# Changes to a minibinder against a COQ10 START domain protein

The target was the coenzyme Q-binding protein COQ10 START domain-containing protein from Acidobacteriota.

Target sequence: MRHHYRSSQWLPYPVELVFAFFANPQNLPPLMPRWQKVRIEELRLTPPPPRPEQEERLKLRSVAAGEGTEMVISFRPVPFCPVRLPWDARITEFVWNEHFCDEQGRRGPFRSWKHCHWVEEEERDGKTGTRVTDDLTFSMRMGVLGEIGYWIAAKEQIASLFDYRQKTVAEILARFPLKTGDGQGPATAR

Starting minibinder: MKIKIIKSRYNYDYDDDDYRGIKIYIEDDEPFTIYYKGNYIEIKTKDKTKSFTYDDNEIIEVEFD

Modelled complex:
């Protein structure tokens, strides 16, 4: 059975900045719940197309995971678990300042997983910002047993994961002086 | 092309000194492939390949712009 999940969030930042944040695979682990201890074990980064906005690019210098990027992520499946599981991920779609998608490869907790990240300029309360939409399609392993596990646990865990992600994104972006344009960021906290 | 590599702590309570993410910053739009696993990093452009390893004390000043 194929399951769908969708959530959206408005952020008071330019589309280009928000997209660059999510497109950088190194920003993934901080957005995951702490008990999962997510980390990137291996990365094969494929370059994205040239950035369409040259002036903004000169100000923002992080890497982005283009289509064909592959990574191996590891995580703890339950709190306090001494064992880490692998999760293969591949970037399958990438369009600057519009969307990108990742799909689970051979190893992972799901039978199938596709997660698309959409950004769109949106005005809210007289401010120009970005609507971020997470669009997820997935299926469980193990047939009927997997569907029982979905209704018992996985459904709410996925919703909780995206709630945590939305809160964490807002906190991270609010702490960096990206709106000042002074180039202050994580690097200044050596 | 210039690449800055920072030993990075993710913002969670790790008690293991061996866990370090890396942050990679680029100066240029030149297309390149990056591969990393553990302490090994490989960077390929159209005509060049650089590979190296780093340890916990490799210092990389980095500007996130």
């Amino acid at each position: 059975m194929r399951h769908h999940y969708r959530s959206s969030q408005w952020l008071p930042y330019p589309v280009e900045l928000v997209f660059a944040f999510f497109a950088n695979p190194q920003n993934l682990p901080p957005l995951m719940p702490r008990w999962q201890k997510v980390r990137i074990e291996e990365l094969r980064l494929t370059p994205p197309p040239p950035r369409p906005e040259q002036e903004e690019r000169l100000k923002l210098r992080s890497v982005a995971a283009g289509e064909g990027t592959e990574m191996v992520i590891s995580f703890r499946p339950v709190p306090f678990c001494p064992v880490r599981l692998p999760w293969d991920a591949r970037i399958t779609e990438f369009v600057w300042n519009e969307h990108f998608c990742d799909e689970q490869g051979r190893r992972g907790p799901f039978r199938s997983w596709k997660h698309c990240h959409w950004v769109e300029e949106e005005e809210r309360d007289g401010k120009t910002g970005t609507r971020v939409t997470d669009d997820l399609t997935f299926s469980m392993r193990m047939g009927v047993l997997g569907e029982i596990g979905y209704w018992i646990a996985a459904k709410e865990q996925i919703a909780s994961l995206f709630d945590y992600r939305q809160k964490t994104v807002a906190e991270i972006l609010a702490r960096f002086p990206l709106k000042t344009g002074d180039g202050q960021g994580p690097a200044t906290a050596r | 092309m210039k690449i800055k590599i920072i030993k990075s702590r993710y913002n969670y309570d790790y008690d293991d000194d061996d866990y370090r993410g890396i942050k990679i910053y680029i100066e240029d739009d030149e297309p390149f492939t990056i591969y990393y696993k553990g302490n090994y990093i490989e960077i390929k452009t159209k005509d060049k390949t650089k590979s190296f390893t780093y340890d916990d004390n490799e210092i990389i000043e980095v500007e996130f712009d």

All structures and effects on binding described here came from computation, and none was measured in an experiment.

## Y35E

Changing the binder's third strand with Y35E was predicted to weaken binding greatly. The tyrosine had lain against target E42 and R44 and formed a hydrogen bond with E42. Glutamate removed the ring and would have placed a negative charge beside the acidic E42, either of which could explain why the variant had no reliably modelled position on the target. The starting sequence remained the working design.

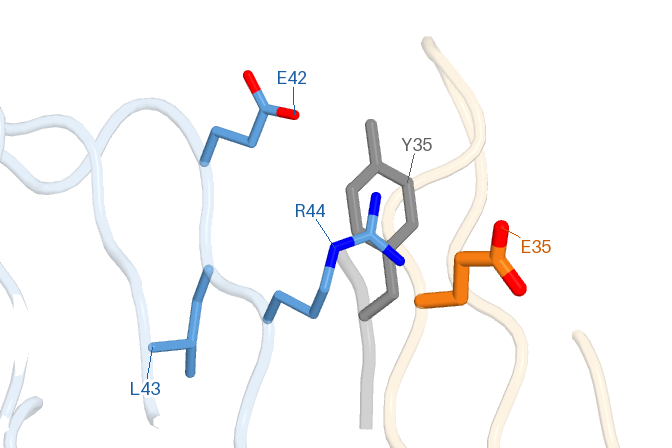
Binder change Y35E with target E42, L43 and R44, showing the old side chain in gray, the new one in orange and the target residues in blue. Each close-up shows one of several predicted models, with close polar atoms joined by dashes; the discussion ignores those that don't recur across predictions.

## Y35A and V62L

With Y35A and V62L together, predicted binding was far weaker, and the pair was discarded. No dependable complex emerged. Binder V62, in the sixth strand, had made no consistent target contact, whereas alanine at position 35 could not reproduce the tyrosine's interactions with target E42 and R44. The two changes were not separated, but alongside Y35E the result suggested that losing the tyrosine was costly even without an added charge.

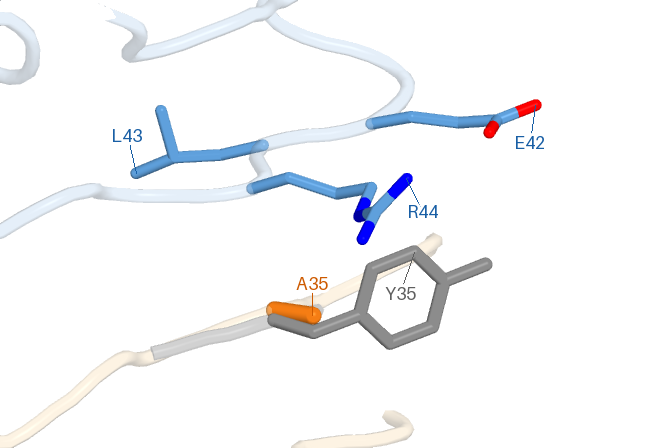
Binder change Y35A beside target E42, L43 and R44.

## I6E

The first-strand change I6E was predicted to strengthen binding, and this variant became the working design. The isoleucine had no lasting contact with the target, and the glutamate only grazed target A187. The binder shifted, however, bringing its R9 against target F176 and its Y10 against target F21 and N27. The benefit may have come from this repositioning more than from any interaction of the glutamate itself.

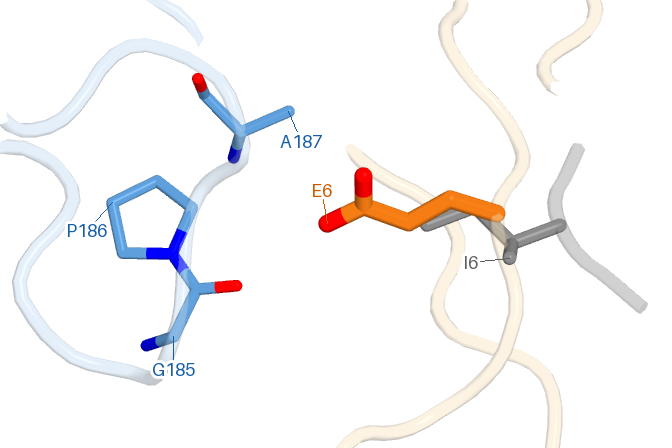
Binder change I6E with target G185, P186 and A187.

## E27D

The loop variant E27D was far inferior by the score and was set aside. Binder E27 had only brushed target K59 and L60, yet with aspartate the binder could not be placed with confidence. Aspartate keeps the charge but is one methylene shorter and has different backbone preferences. Reach or loop shape may have mattered, though such light contacts did not account for so large an effect.

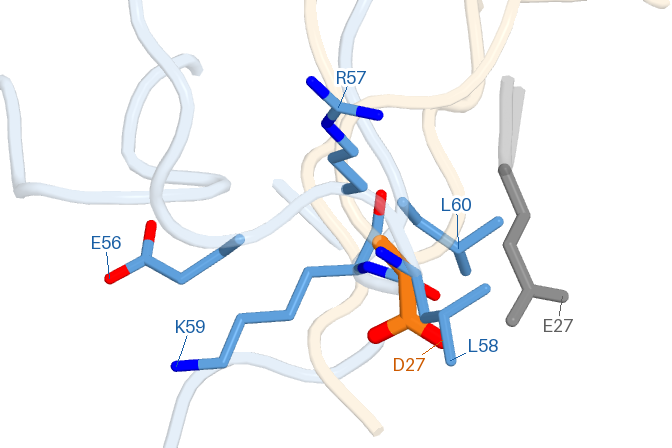
Binder change E27D near the target stretch from E56 to L60.

## D29S

In the same loop, D29S was predicted to diminish binding, so the aspartate stayed. Neither residue contacted the target consistently. The binder moved, its Y10 gaining packing and a hydrogen bond at target Q26, and its D15 a salt bridge to target K37. It also gave up the contacts with target F176, F21 and N27 that had arrived with I6E. Removing a negative charge near the target's basic loop around R57 may have contributed.

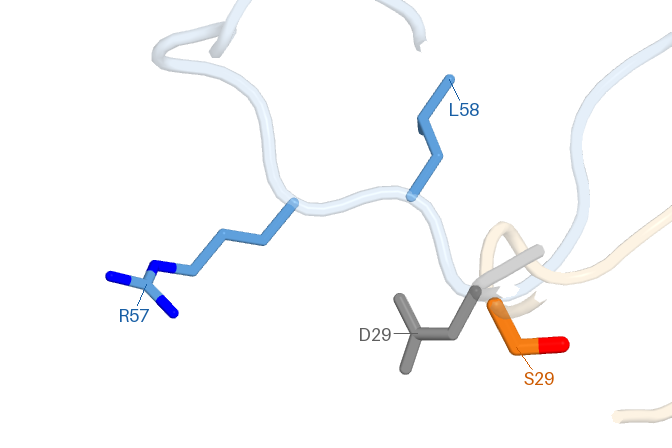
Binder change D29S with target R57 and L58.

## D18N

Predicted binding was essentially unchanged by the loop change D18N, which was not adopted. Binder D18 had formed a salt bridge and a backbone hydrogen bond with target R39, and the neutral asparagine kept neither. Packing against target F21, I172 and F176 was also lost. A new salt bridge from binder D15 to target K37 and a hydrogen bond from the backbone of binder I22 to target Q26 may have compensated.

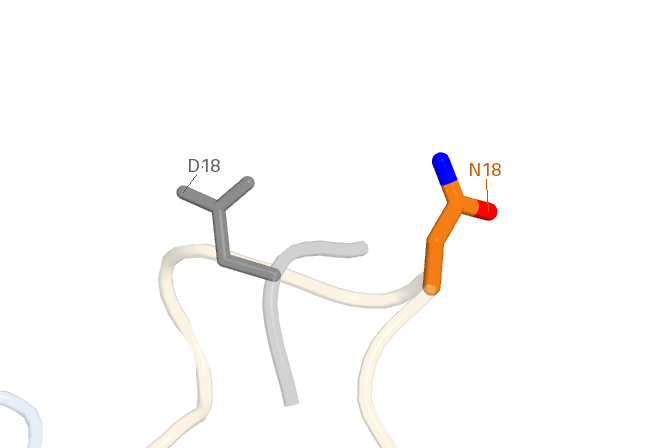
Binder change D18N, with no target residue near enough to be drawn.

## E27D and Y36T

A variant combining E27D with Y36T was predicted to bind much more weakly and was dropped. It had no well-defined binding mode. Binder Y36, in the third strand, had rested against target Q26 and L43 while pairing with the backbone of L43. Threonine could in principle preserve that pairing, but not the ring's broad surface. Since E27D alone had already caused a similar collapse, the cost of Y36T remained unknown.

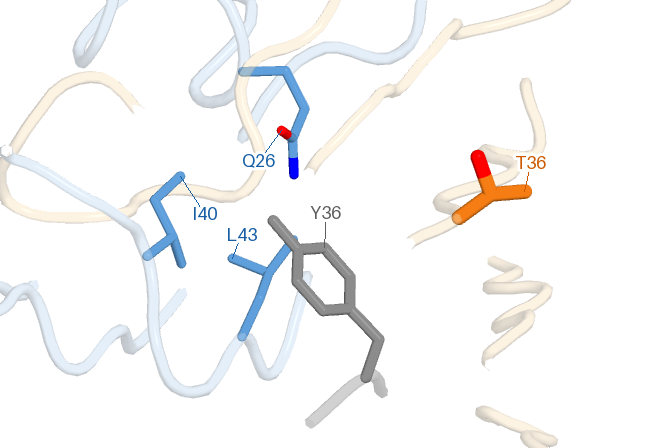
Binder change Y36T among target Q26, I40 and L43.

## P31Y

P31Y, in the loop before the binder's third strand, made predicted binding far weaker and was rejected. The proline had made only glancing contact with target P47, and the variant gave no trustworthy complex to inspect. Proline restricts the backbone, so it may have held the loop in a useful shape. Alternatively, there may have been too little room for tyrosine.

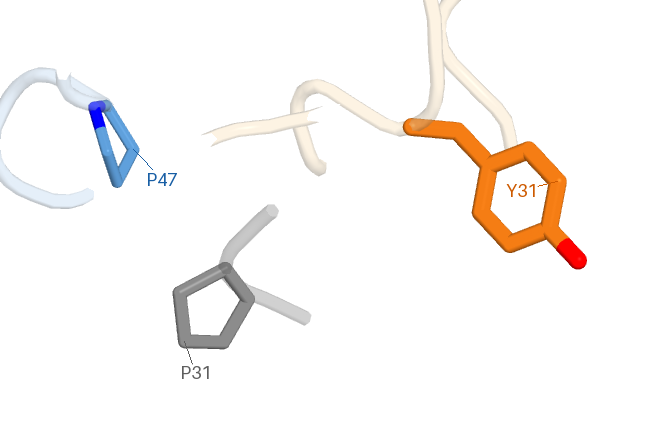
Binder change P31Y next to target P47.

## K23F

In the second strand, K23F was predicted to boost binding, and it joined I6E in the working design. The lysine had formed a hydrogen bond with target N27, whereas the phenylalanine lay against both Q26 and N27. Binder Y10 gained a hydrogen bond to N27 while losing its contact with target F21. Aromatic rings can stack against the flat amide groups of glutamine and asparagine, so the change plausibly added packing while N27 still had a polar partner.

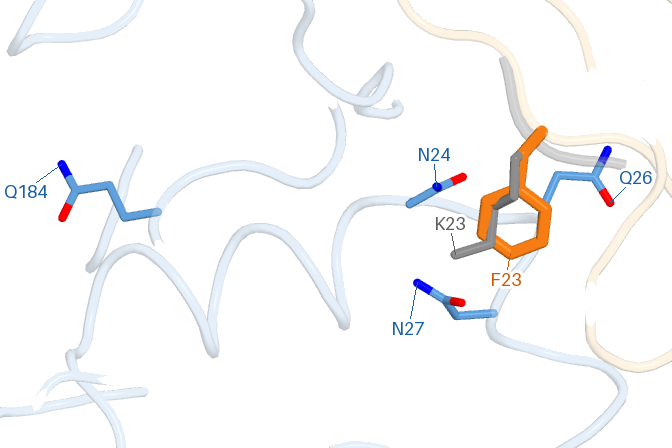
Binder change K23F with target N24, Q26, N27 and Q184.

## S8I and E27D

Together, S8I and E27D were predicted to weaken binding, and neither was kept. Binder E27 by now rested against target L58 and L60, contacts that the shorter aspartate did not maintain. Position 8, in the first strand, had no regular target partner with either side chain. As the binder shifted, its Y12 met target R34, but its Y10 left target N27 and I172. The penalty was milder than in the earlier E27D variants, suggesting that the effect depended on the surrounding sequence.

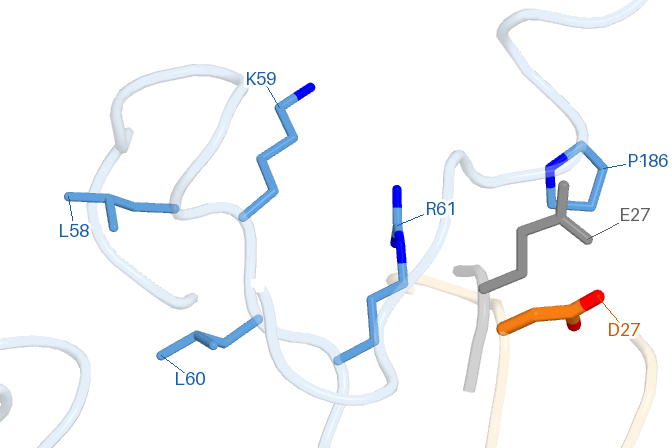
Binder change E27D with target L58, K59, L60, R61 and P186.

## S8I

On its own, S8I was inferior to the working design by the score, so serine was retained. Again neither residue engaged the target steadily, but the binder moved. Its T33 gained contact with target P47, while its Y10 lost packing against target N27 and I172 and its I24 lost a backbone hydrogen bond with target V63. This apparently indirect effect meant that the preceding result could not be blamed on E27D alone.

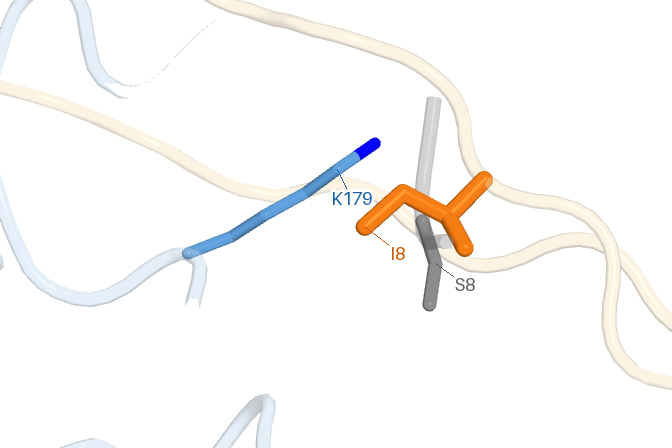
Binder change S8I near target K179.

## Y19M

The loop variant Y19M was predicted to bind more weakly and was not carried forward. The tyrosine had sat against target P29 and R39, whereas methionine found no stable contact, and binder Y10 also lost its packing against target N27. A flat ring suits both proline and arginine as neighbours, and a flexible hydrophobic chain was probably a poor substitute.

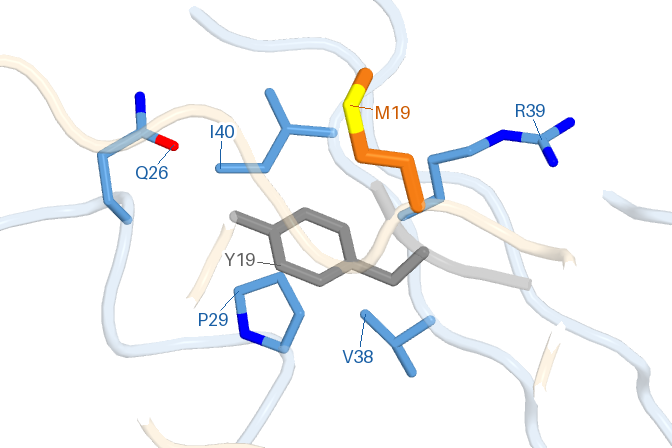
Binder change Y19M with target Q26, P29, V38, R39 and I40.

## G21R

Predicted binding was weaker with G21R in the second strand, and the glycine stayed. It had lightly touched target Q26. Arginine reached target P30 instead, but the binder shifted and its Y10 lost both its hydrogen bond and its packing with target N27. The larger side chain seemed to disturb more than its new contact repaid.

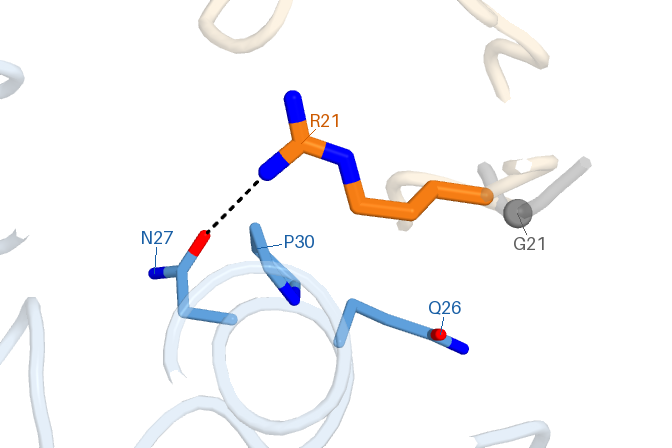
Binder change G21R beside target Q26, N27 and P30.

## K7I and N11D

The combination of K7I in the first strand and N11D in the following loop was predicted to strengthen binding greatly, and both entered the working design. Neither position held a steady target contact before or after. Nearby binder Y10, however, left target N27 and I172, settled against P29, and formed hydrogen bonds with both the backbone and the side chain of target Q26. The changes may have favoured a loop shape that seated this tyrosine better, but neither could be credited individually.

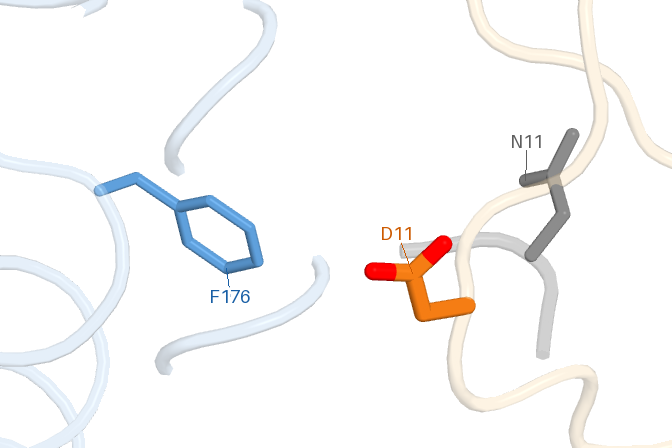
Binder change N11D with target F176.

## I22Q

The second-strand change I22Q was predicted to diminish binding sharply and was discarded. Binder I22 had formed a hydrogen bond to target Q26 through its backbone, which glutamine could also supply, so that contact did not explain why no reliable complex was obtained. The hydrophobic, β-branched isoleucine may have stabilised the strand or the binder's core.

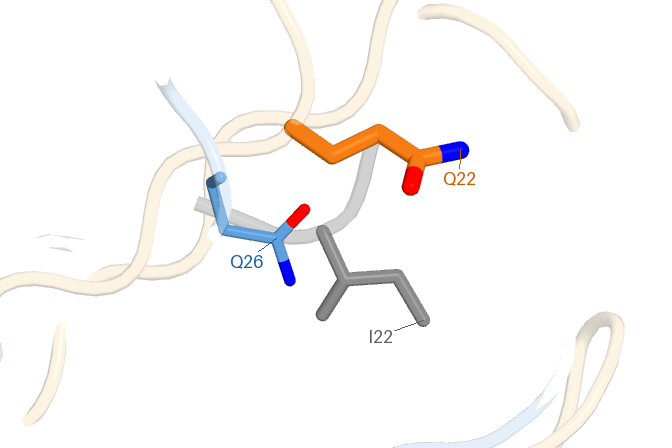
Binder change I22Q next to target Q26.

## The resulting design

The best design overall carried I6E, K7I, N11D and K23F, and was predicted to bind far more tightly than the starting minibinder, with a confidently modelled interface.

Final sequence: MKIKIEISRYDYDYDDDDYRGIFIYIEDDEPFTIYYKGNYIEIKTKDKTKSFTYDDNEIIEVEFD

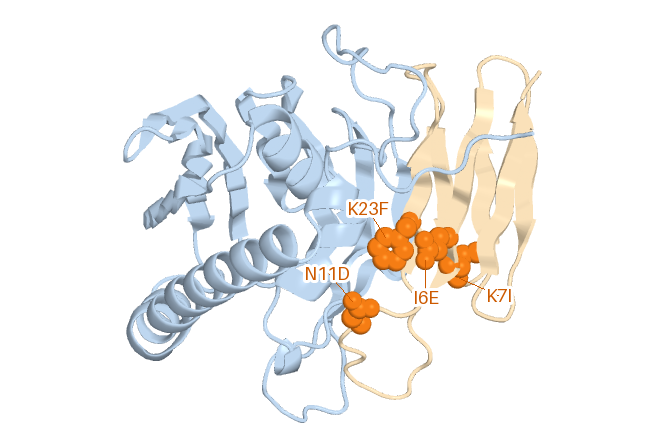
The whole final complex, with the target in pale blue, the binder in pale orange and the side chains that differ from the start as orange spheres.

## What the target wanted from a binder

The predictions favoured backbone pairing at two sites: binder I24 and I26 with target V63 and R61, and binder I34 and Y36 with target L45 and L43. Aromatic side chains covered the surrounding surface. Binder Y35 lay against target E42 and R44, Y19 against target R39, F23 against target Q26, and Y10 against target P29 and P30 while hydrogen bonding to Q26. Single changes supported the rings at positions 19, 23 and 35, whereas the case for Y10, Y12, Y25 and Y36 rested mainly on modelled contacts.

Acidic residues were favoured in the loop after the second strand, where the final design set E27 against target L58 and D29 in salt bridges with target R51 and R61. The predictions also preferred binder E6 and the pairing of I7 with D11, apparently for indirect reasons. They argued against replacing Y19 or Y35 with the non-aromatic residues tried, shortening E27, neutralising D29, making I22 polar, or putting bulky residues in place of binder S8, G21 or P31.